Antibody substitutions against a Bacillota HMA domain

The target was a protein from Bacillota containing a heavy-metal-associated (HMA) domain.

Target sequence: MADLVATSLKVYGMRDAAAAQRAYDALRQIDGVQQISMNVTLRRINVTHTPRRGITQELVAALRSLGFYAQQKG

The starting binder was an antibody Fv: VH: QVQLRESGPGLVKPSQTLSLTCTVSGDSITSEDYFWNWIRQRPGRGLEWIGYISYTGTAFYNPSLRSRIAISLETAKNQLSLRLSSVSAADTAIYYCARSDVIEDSGPIFLGTPFWGQGTLVTVSS VL: DIQMTQSPSSLSASVGDRVTITCRASHNIFYDLNWYQQKPGKAPKLLIYAASRLQSGVPSRFSGSGSRTDFTLTISSLQPEDFAAYYCQQDMFWDHTFGQGTRLEIK

The site spanned strand residues Ile36 to Asn39, Arg43, Arg44 and Asn46; helical residues Ala17, Ala20, Tyr24 and Val40 to Leu42; and loop residues Arg15 and Asp16. Numbering is sequential along each chain, and binder residues are marked VH or VL, while unmarked ones belong to the target.

All structures and binding effects here were computed, and only experiments could confirm them. Each step modified the parent, the best design so far, and was compared with it.

1. VH Phe110→Ser / VL Phe30→Tyr / VL Phe93→Tyr were tried on the starting antibody, which could not be placed reliably on the target. The variant ranked worse and was dropped. Its position was equally uncertain, so contacts offered no explanation.

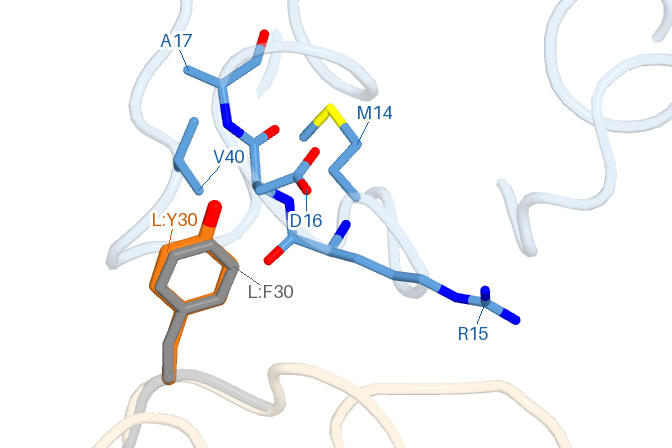
VL Phe30→Tyr near Arg15, Asp16 and Val40, with the parent overlaid on the variant's pose (old side chain gray, new orange, target blue). These views use one predicted model apiece and draw its polar contacts as dashes; a bond that most other predictions lack is treated as absent in the text.

2. VH Ile109→His / VL Asp32→Ser / VL Trp94→Leu also altered residues with no assignable contacts. Predicted affinity increased greatly, and this became the parent. A defined pose emerged: VH His109 lay against Arg44, VL Ser32 hydrogen-bonded to Asn39, and VL Leu94 met Val40. Smaller VL side chains may have allowed a closer approach, though no substitution was tested alone.

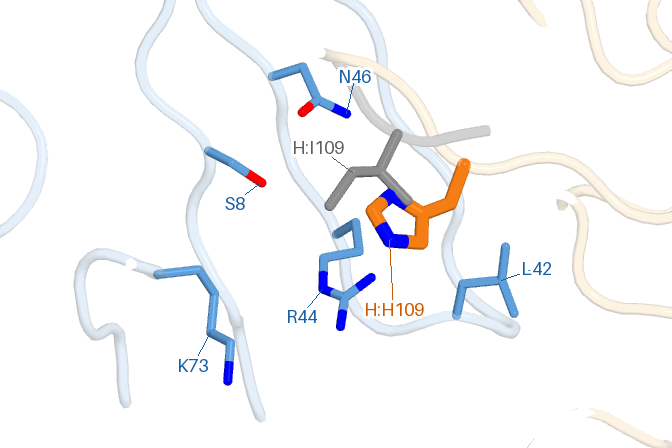
VH Ile109→His beside Leu42, Arg44 and Asn46.

3. VL Phe30→Lys / VL Phe93→Leu replaced two rings. The first rested on Tyr24, Ile36, Ser37 and Met38; the second covered Asp16, Ala17 and Val40, with a backbone hydrogen bond to Thr41. The result was expected to be a much weaker binder and was discarded. No reliable pose remained, suggesting that one or both rings anchored the complex.

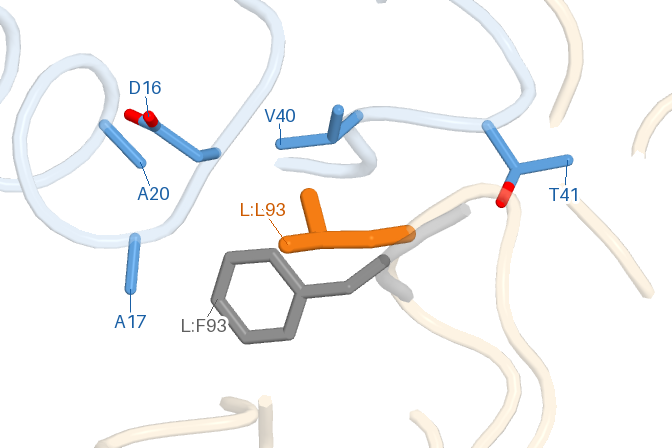
VL Phe93→Leu overlaid on the parent's pose, near Asp16, Ala17 and Val40.

4. VL Phe30→Ile / VL His96→Asn changed the ring against Tyr24 and Ile36 to Met38, along with a hydrogen-bond partner of Thr41. The pair ranked far worse and was not kept. Placement became uncertain; perhaps branched isoleucine could not mimic a flat ring, or asparagine fell short of Thr41.

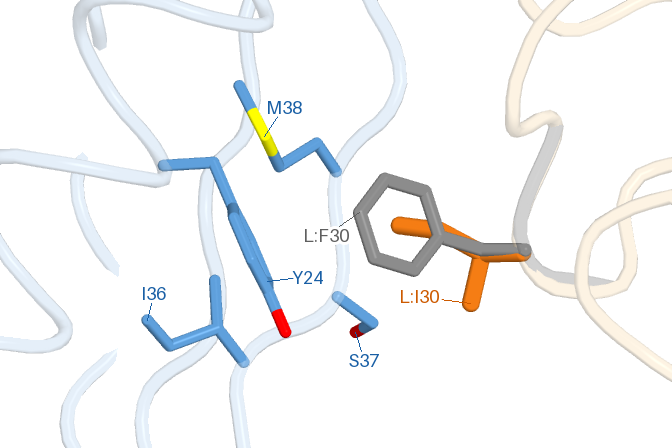
VL Phe30→Ile overlaid on the parent's pose, beside Tyr24 and Met38.

5. VH Pro108→Ala / VL Ser32→Tyr / VL Asp91→Ala altered, respectively, a light contact with Ser37 and Asn46, a hydrogen bond to Asn39, and a residue whose backbone bonded to Asn39 and Thr41. They were predicted to weaken binding sharply, so the parent stayed. The variant had no dependable pose, possibly because tyrosine crowded the space around Asn39.

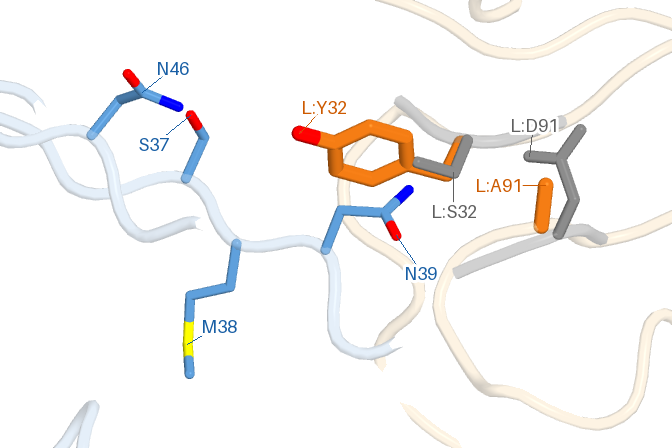
VL Ser32→Tyr and VL Asp91→Ala overlaid on the parent's pose, near Met38 and Asn39.

6. VH Phe35→Tyr / VH Phe110→His / VL Phe93→Thr replaced phenylalanines that respectively contacted Thr41 and Leu42, grazed Leu42, and covered Asp16, Ala17 and Val40. This design was far inferior by the score and was set aside. Its binding mode was unresolved. More polar side chains probably suited the greasy Val40 and Leu42 poorly.

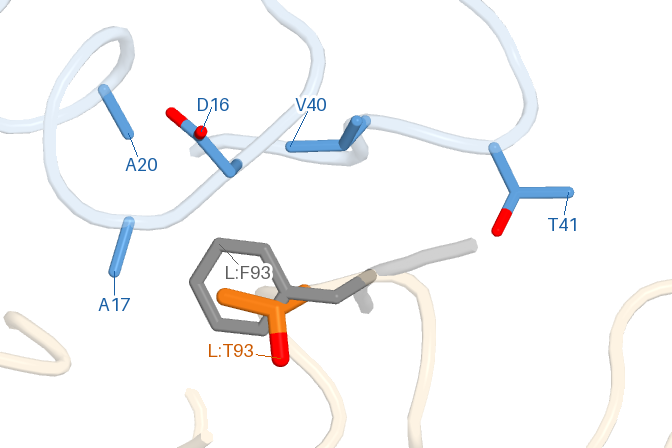
VL Phe93→Thr near Ala17, Val40 and Thr41.

7. In VH Phe110→Tyr / VL Tyr31→Gly / VL Ser32→Asn, the first old residue brushed Leu42, the second had no consistent contact, and the third bonded to Asn39. The variant was expected to be a stronger binder and became the parent. VL Asn32 kept that bond, nestled against Asn39 and also hydrogen-bonded to the Met38 backbone, although VL Met92 lost its packing with Asn39. The other two positions engaged the target no more than before, making the longer amide's reach a plausible but unisolated cause.

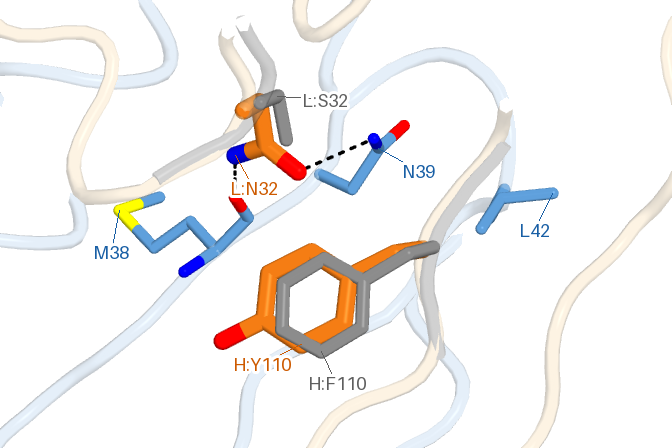
VL Ser32→Asn and VH Phe110→Tyr with Met38, Asn39 and Leu42.

8. VH Phe60→Asn / VL Asp91→Asn changed a residue without lasting target contact and one whose backbone bonded to Asn39 and Thr41. Predicted affinity increased, and both were carried forward. VL Asn91 kept only the Asn39 bond, and VL Met92 lost a backbone bond to Thr41. However, VH Tyr52 and VL His96 now pressed against Thr41, and VL Met92 against Asn39, so the benefit may have come from neighbors settling closer.

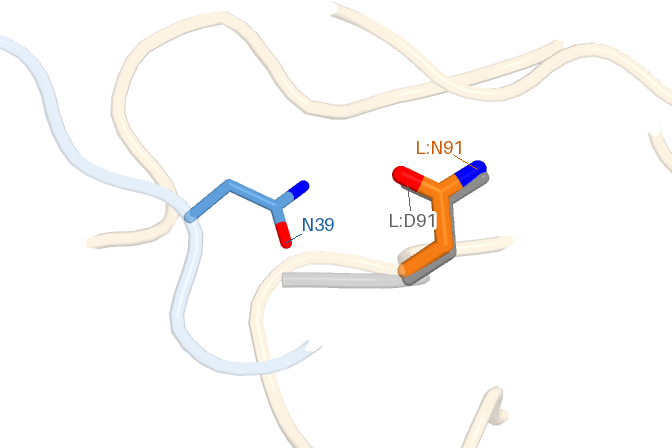
VL Asp91→Asn beside Asn39.

9. VH Tyr110→Phe / VL His96→Tyr exchanged a ring skimming Leu42 and one that both touched and hydrogen-bonded to Thr41. The variant ranked much worse and was rejected. VH Phe110 still skimmed Leu42, while VL Tyr96 touched Thr41 without bonding. That loss may have outweighed new hydrogen bonds elsewhere, to Arg44, Tyr24 and Thr41.

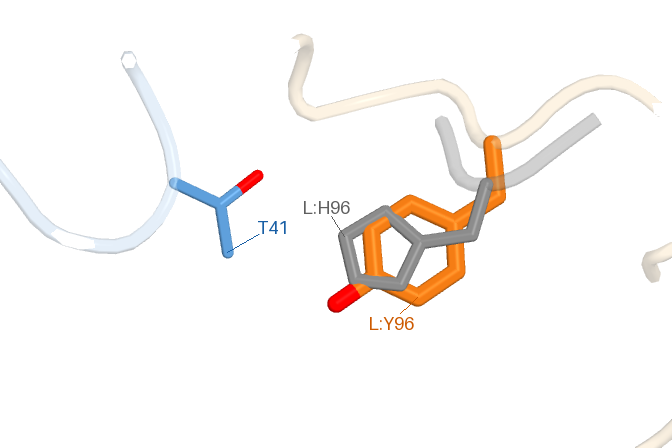
VL His96→Tyr beside Thr41.

10. VH Tyr52→Leu / VL Phe30→Gly / VL Asn32→Tyr replaced a contact with Thr41, the ring on the Tyr24 patch, and the amide bonded to Met38 and Asn39. Predicted affinity decreased, leaving the parent in place. The antibody adopted a different pose, with VL Tyr32 at Arg64, VH Leu52 just reaching Tyr69 and Gln71, and VL Gly30 disengaged. Too little of the original anchoring apparently survived.

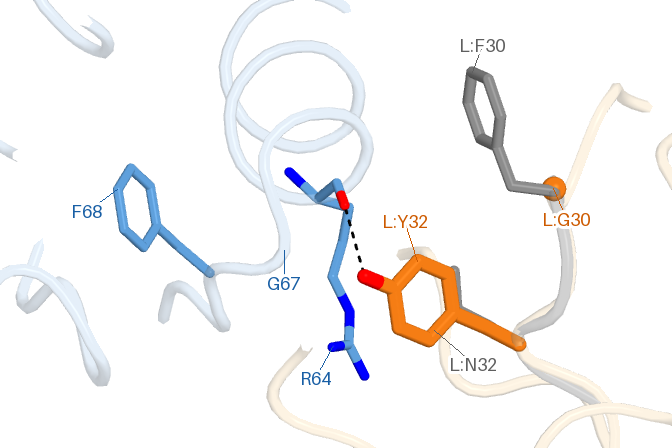
VL Asn32→Tyr and VL Phe30→Gly near Arg64, Gly67 and Phe68, with the parent overlaid on the variant's pose.

11. VH Gly107→Leu / VH His109→Tyr / VL Asn91→Asp involved a backbone bond to Asn46, packing against Arg44, and a backbone bond to Asn39, respectively. The ranking was essentially unchanged, and the parent was retained. VH Leu107 lost its bond and only brushed Ser8, Arg44 and Asn46, but the other two contacts persisted. Either ring seemed able to lie along the arginine.

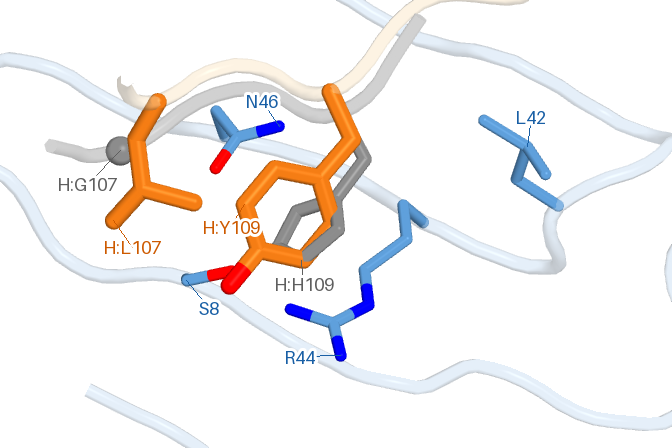
VH His109→Tyr and VH Gly107→Leu near Ser8, Arg44 and Asn46.

12. VH Gly107→Ser / VH Leu111→Asn / VL Phe30→Met altered the residue bonded to Asn46, a leucine against Thr41 and Leu42, and the ring on the Tyr24 patch. They were predicted to weaken binding and were dropped. VH Ser107 lost the bond, VH Asn111 disengaged, and VL Met30 reached only Tyr24 and Met38. VH Tyr110 moved against Thr41 and Leu42, but probably could not offset the lost hydrophobic coverage.

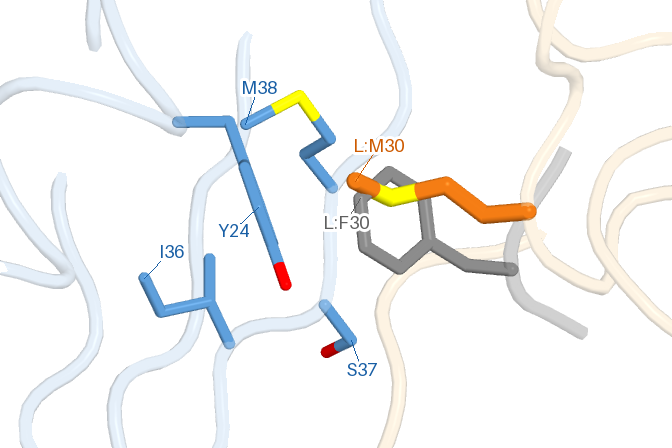
VL Phe30→Met beside Tyr24, Ile36, Ser37 and Met38.

13. VH Tyr110→Asp / VH Leu111→Gly / VL Phe30→Ser took large side chains from Leu42, from Thr41 and Leu42, and from the Tyr24 patch. The design was much inferior by the score and went no further. VH Asp110 grazed Asn39 and Leu42, VH Gly111 made no stable contact, and VL Ser30 touched Ser37 and bonded to the Met38 backbone. New polar interactions, including a salt bridge from VH Glu104 to Arg44, seemingly could not replace buried nonpolar surface.

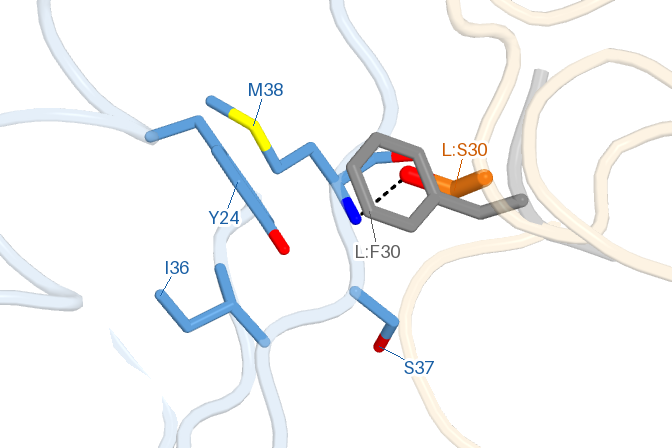
VL Phe30→Ser beside Tyr24, Ser37 and Met38.

14. VH Gly107→Tyr / VL Leu94→Met / VL His96→Asn changed the partners of Asn46, of Arg15 and Val40, and of Thr41. Predicted affinity fell steeply, so the parent stood. VH Tyr107 traded its backbone bond for packing with Ala6 and Asn46, VL Met94 made only glancing contacts, and VL Asn96 lost the target. VH Leu111 also left Thr41, and VH His109 left Arg44. As in step 9, a weakened hold on Thr41 was a likely contributor.

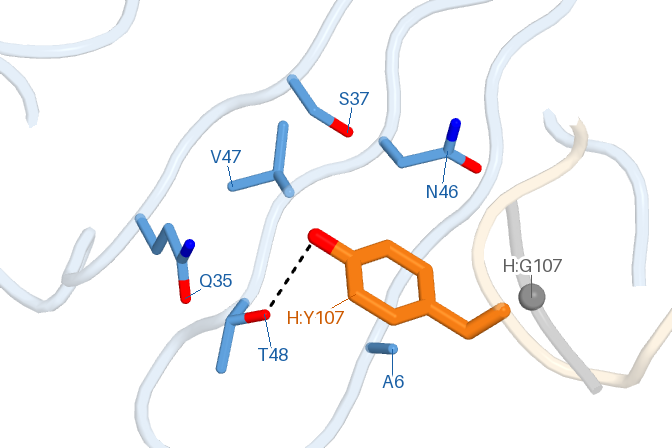
VH Gly107→Tyr near Ala6, Ser37 and Asn46.

15. VH Tyr52→Met / VH Leu111→Val / VL Leu94→Asn replaced side chains against Thr41, against Thr41 and Leu42, and against Arg15 and Val40. Predicted affinity stayed about level, and the variant was not adopted. VH Met52 and VL Asn94 touched the target only lightly, while VH Val111 still met Leu42. Keeping that nonpolar contact may have sufficed, helped by a new bond from VL Arg68 to Tyr24.

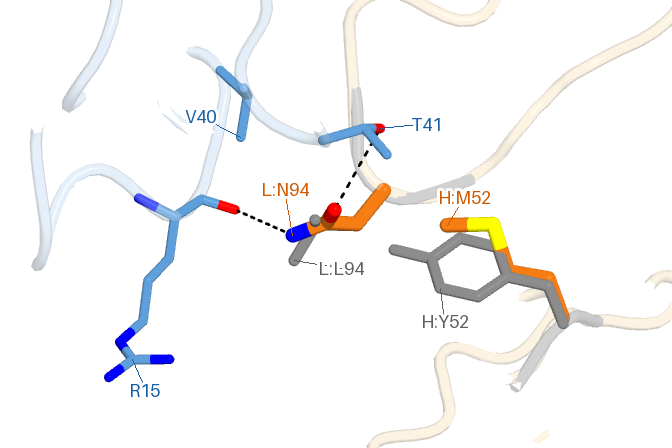
VL Leu94→Asn and VH Tyr52→Met near Arg15, Val40 and Thr41.

16. VH Thr113→Ser / VL Phe30→Tyr / VL Asn91→Thr changed a residue with no persistent contact, the ring on the Tyr24 patch, and a backbone partner of Asn39. The variant was comparable by the score, and the parent remained. VL Tyr30 covered the same patch and VL Thr91 kept the bond, presumably because ring shape and backbone geometry were preserved.

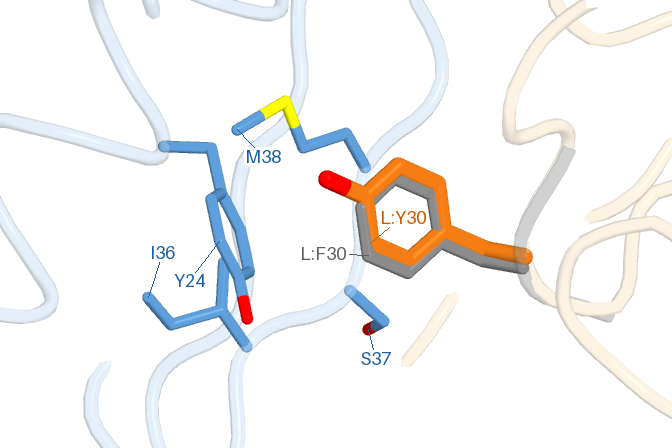
VL Phe30→Tyr beside Tyr24, Ile36, Ser37 and Met38.

17. VH Asn60→Phe / VH His109→Ile / VL Asn32→Asp restored starting residues in place of a noncontacting asparagine, the ring against Arg44, and the amide bonded to Met38 and Asn39. This was expected to be a far weaker binder and was discarded. VH Phe60 stayed clear, and VH Ile109 touched Leu42 and Arg44, but neighboring VH contacts with Thr41, Leu42 and Asn46 disappeared. VL Asp32 bonded only to Asn39, perhaps because a carboxylate cannot donate a hydrogen bond to a backbone carbonyl.

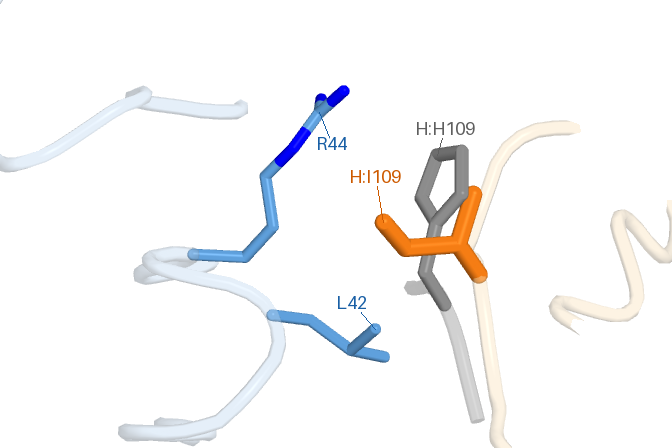
VH His109→Ile beside Leu42 and Arg44.

18. VH Leu111→Tyr / VL Met92→Gln altered the leucine against Thr41 and Leu42, and a methionine that lay along Met38 and Asn39 while pairing backbones with Val40 and Thr41. The pair was predicted to weaken binding greatly and was not kept. VH Tyr111 added a hydrogen bond to Thr41, and VL Gln92 swapped Asn39 packing for a bond to its backbone. Meanwhile, VH His109 lost Arg44 and VL His96 lost its packing with Thr41, suggesting that the new side chains displaced useful neighbors.

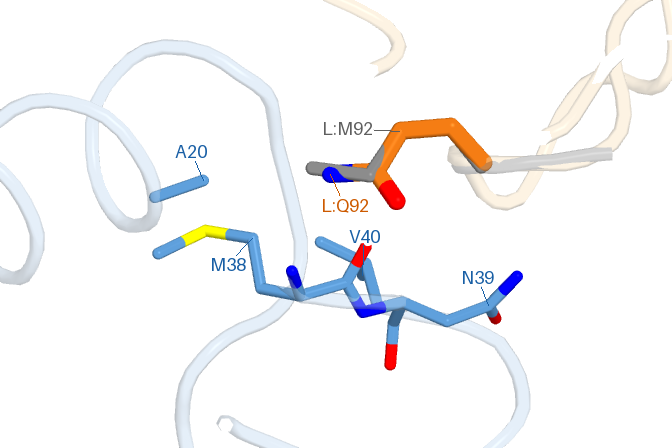
VL Met92→Gln near Met38, Asn39 and Val40.

The best design came from step 8. It ranked far better than the start and had a confidently modelled interface, carrying VH Phe60→Asn / VH Ile109→His / VH Phe110→Tyr / VL Tyr31→Gly / VL Asp32→Asn / VL Asp91→Asn / VL Trp94→Leu.

Final sequence: VH: QVQLRESGPGLVKPSQTLSLTCTVSGDSITSEDYFWNWIRQRPGRGLEWIGYISYTGTANYNPSLRSRIAISLETAKNQLSLRLSSVSAADTAIYYCARSDVIEDSGPHYLGTPFWGQGTLVTVSS VL: DIQMTQSPSSLSASVGDRVTITCRASHNIFGNLNWYQQKPGKAPKLLIYAASRLQSGVPSRFSGSGSRTDFTLTISSLQPEDFAAYYCQQNMFLDHTFGQGTRLEIK

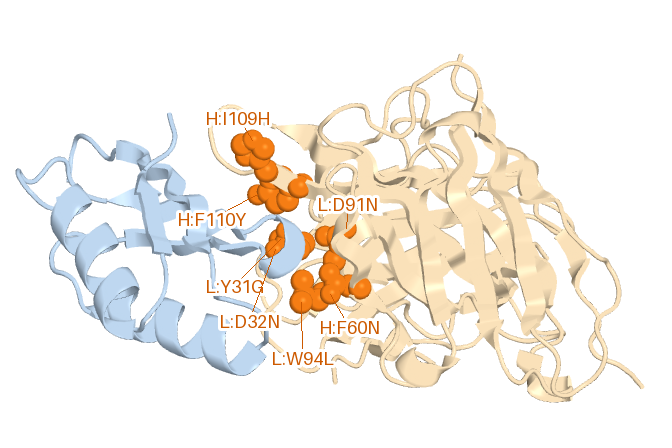
The final complex, with the target pale blue, the binder pale orange and side chains differing from the start as orange spheres.

Because substitutions always came in groups, preferences at individual positions remained inferences. The predictions favored a binder gripping Met38 to Leu42, flanked by rings: phenylalanine or tyrosine at VL 30 against Tyr24 and the strand, phenylalanine at VL 93 over Ala17 and Val40, and histidine or tyrosine at VH 109 along Arg44. In the center, they favored asparagine at VL 32 for Met38 and Asn39, methionine at VL 92, and histidine at VL 96 for Thr41. Leu42 was best served by nonpolar partners, such as VH Phe35 and leucine or valine at VH 111. VL 91, which bonded through its backbone, accepted asparagine, aspartate or threonine, and VH 52, VH 107 and VL 94 allowed some variation.

The predictions argued against removing the rings at VL 30 and VL 93, replacing VL His96, putting tyrosine or aspartate at VL 32, and trading close nonpolar packing for extra polar contacts.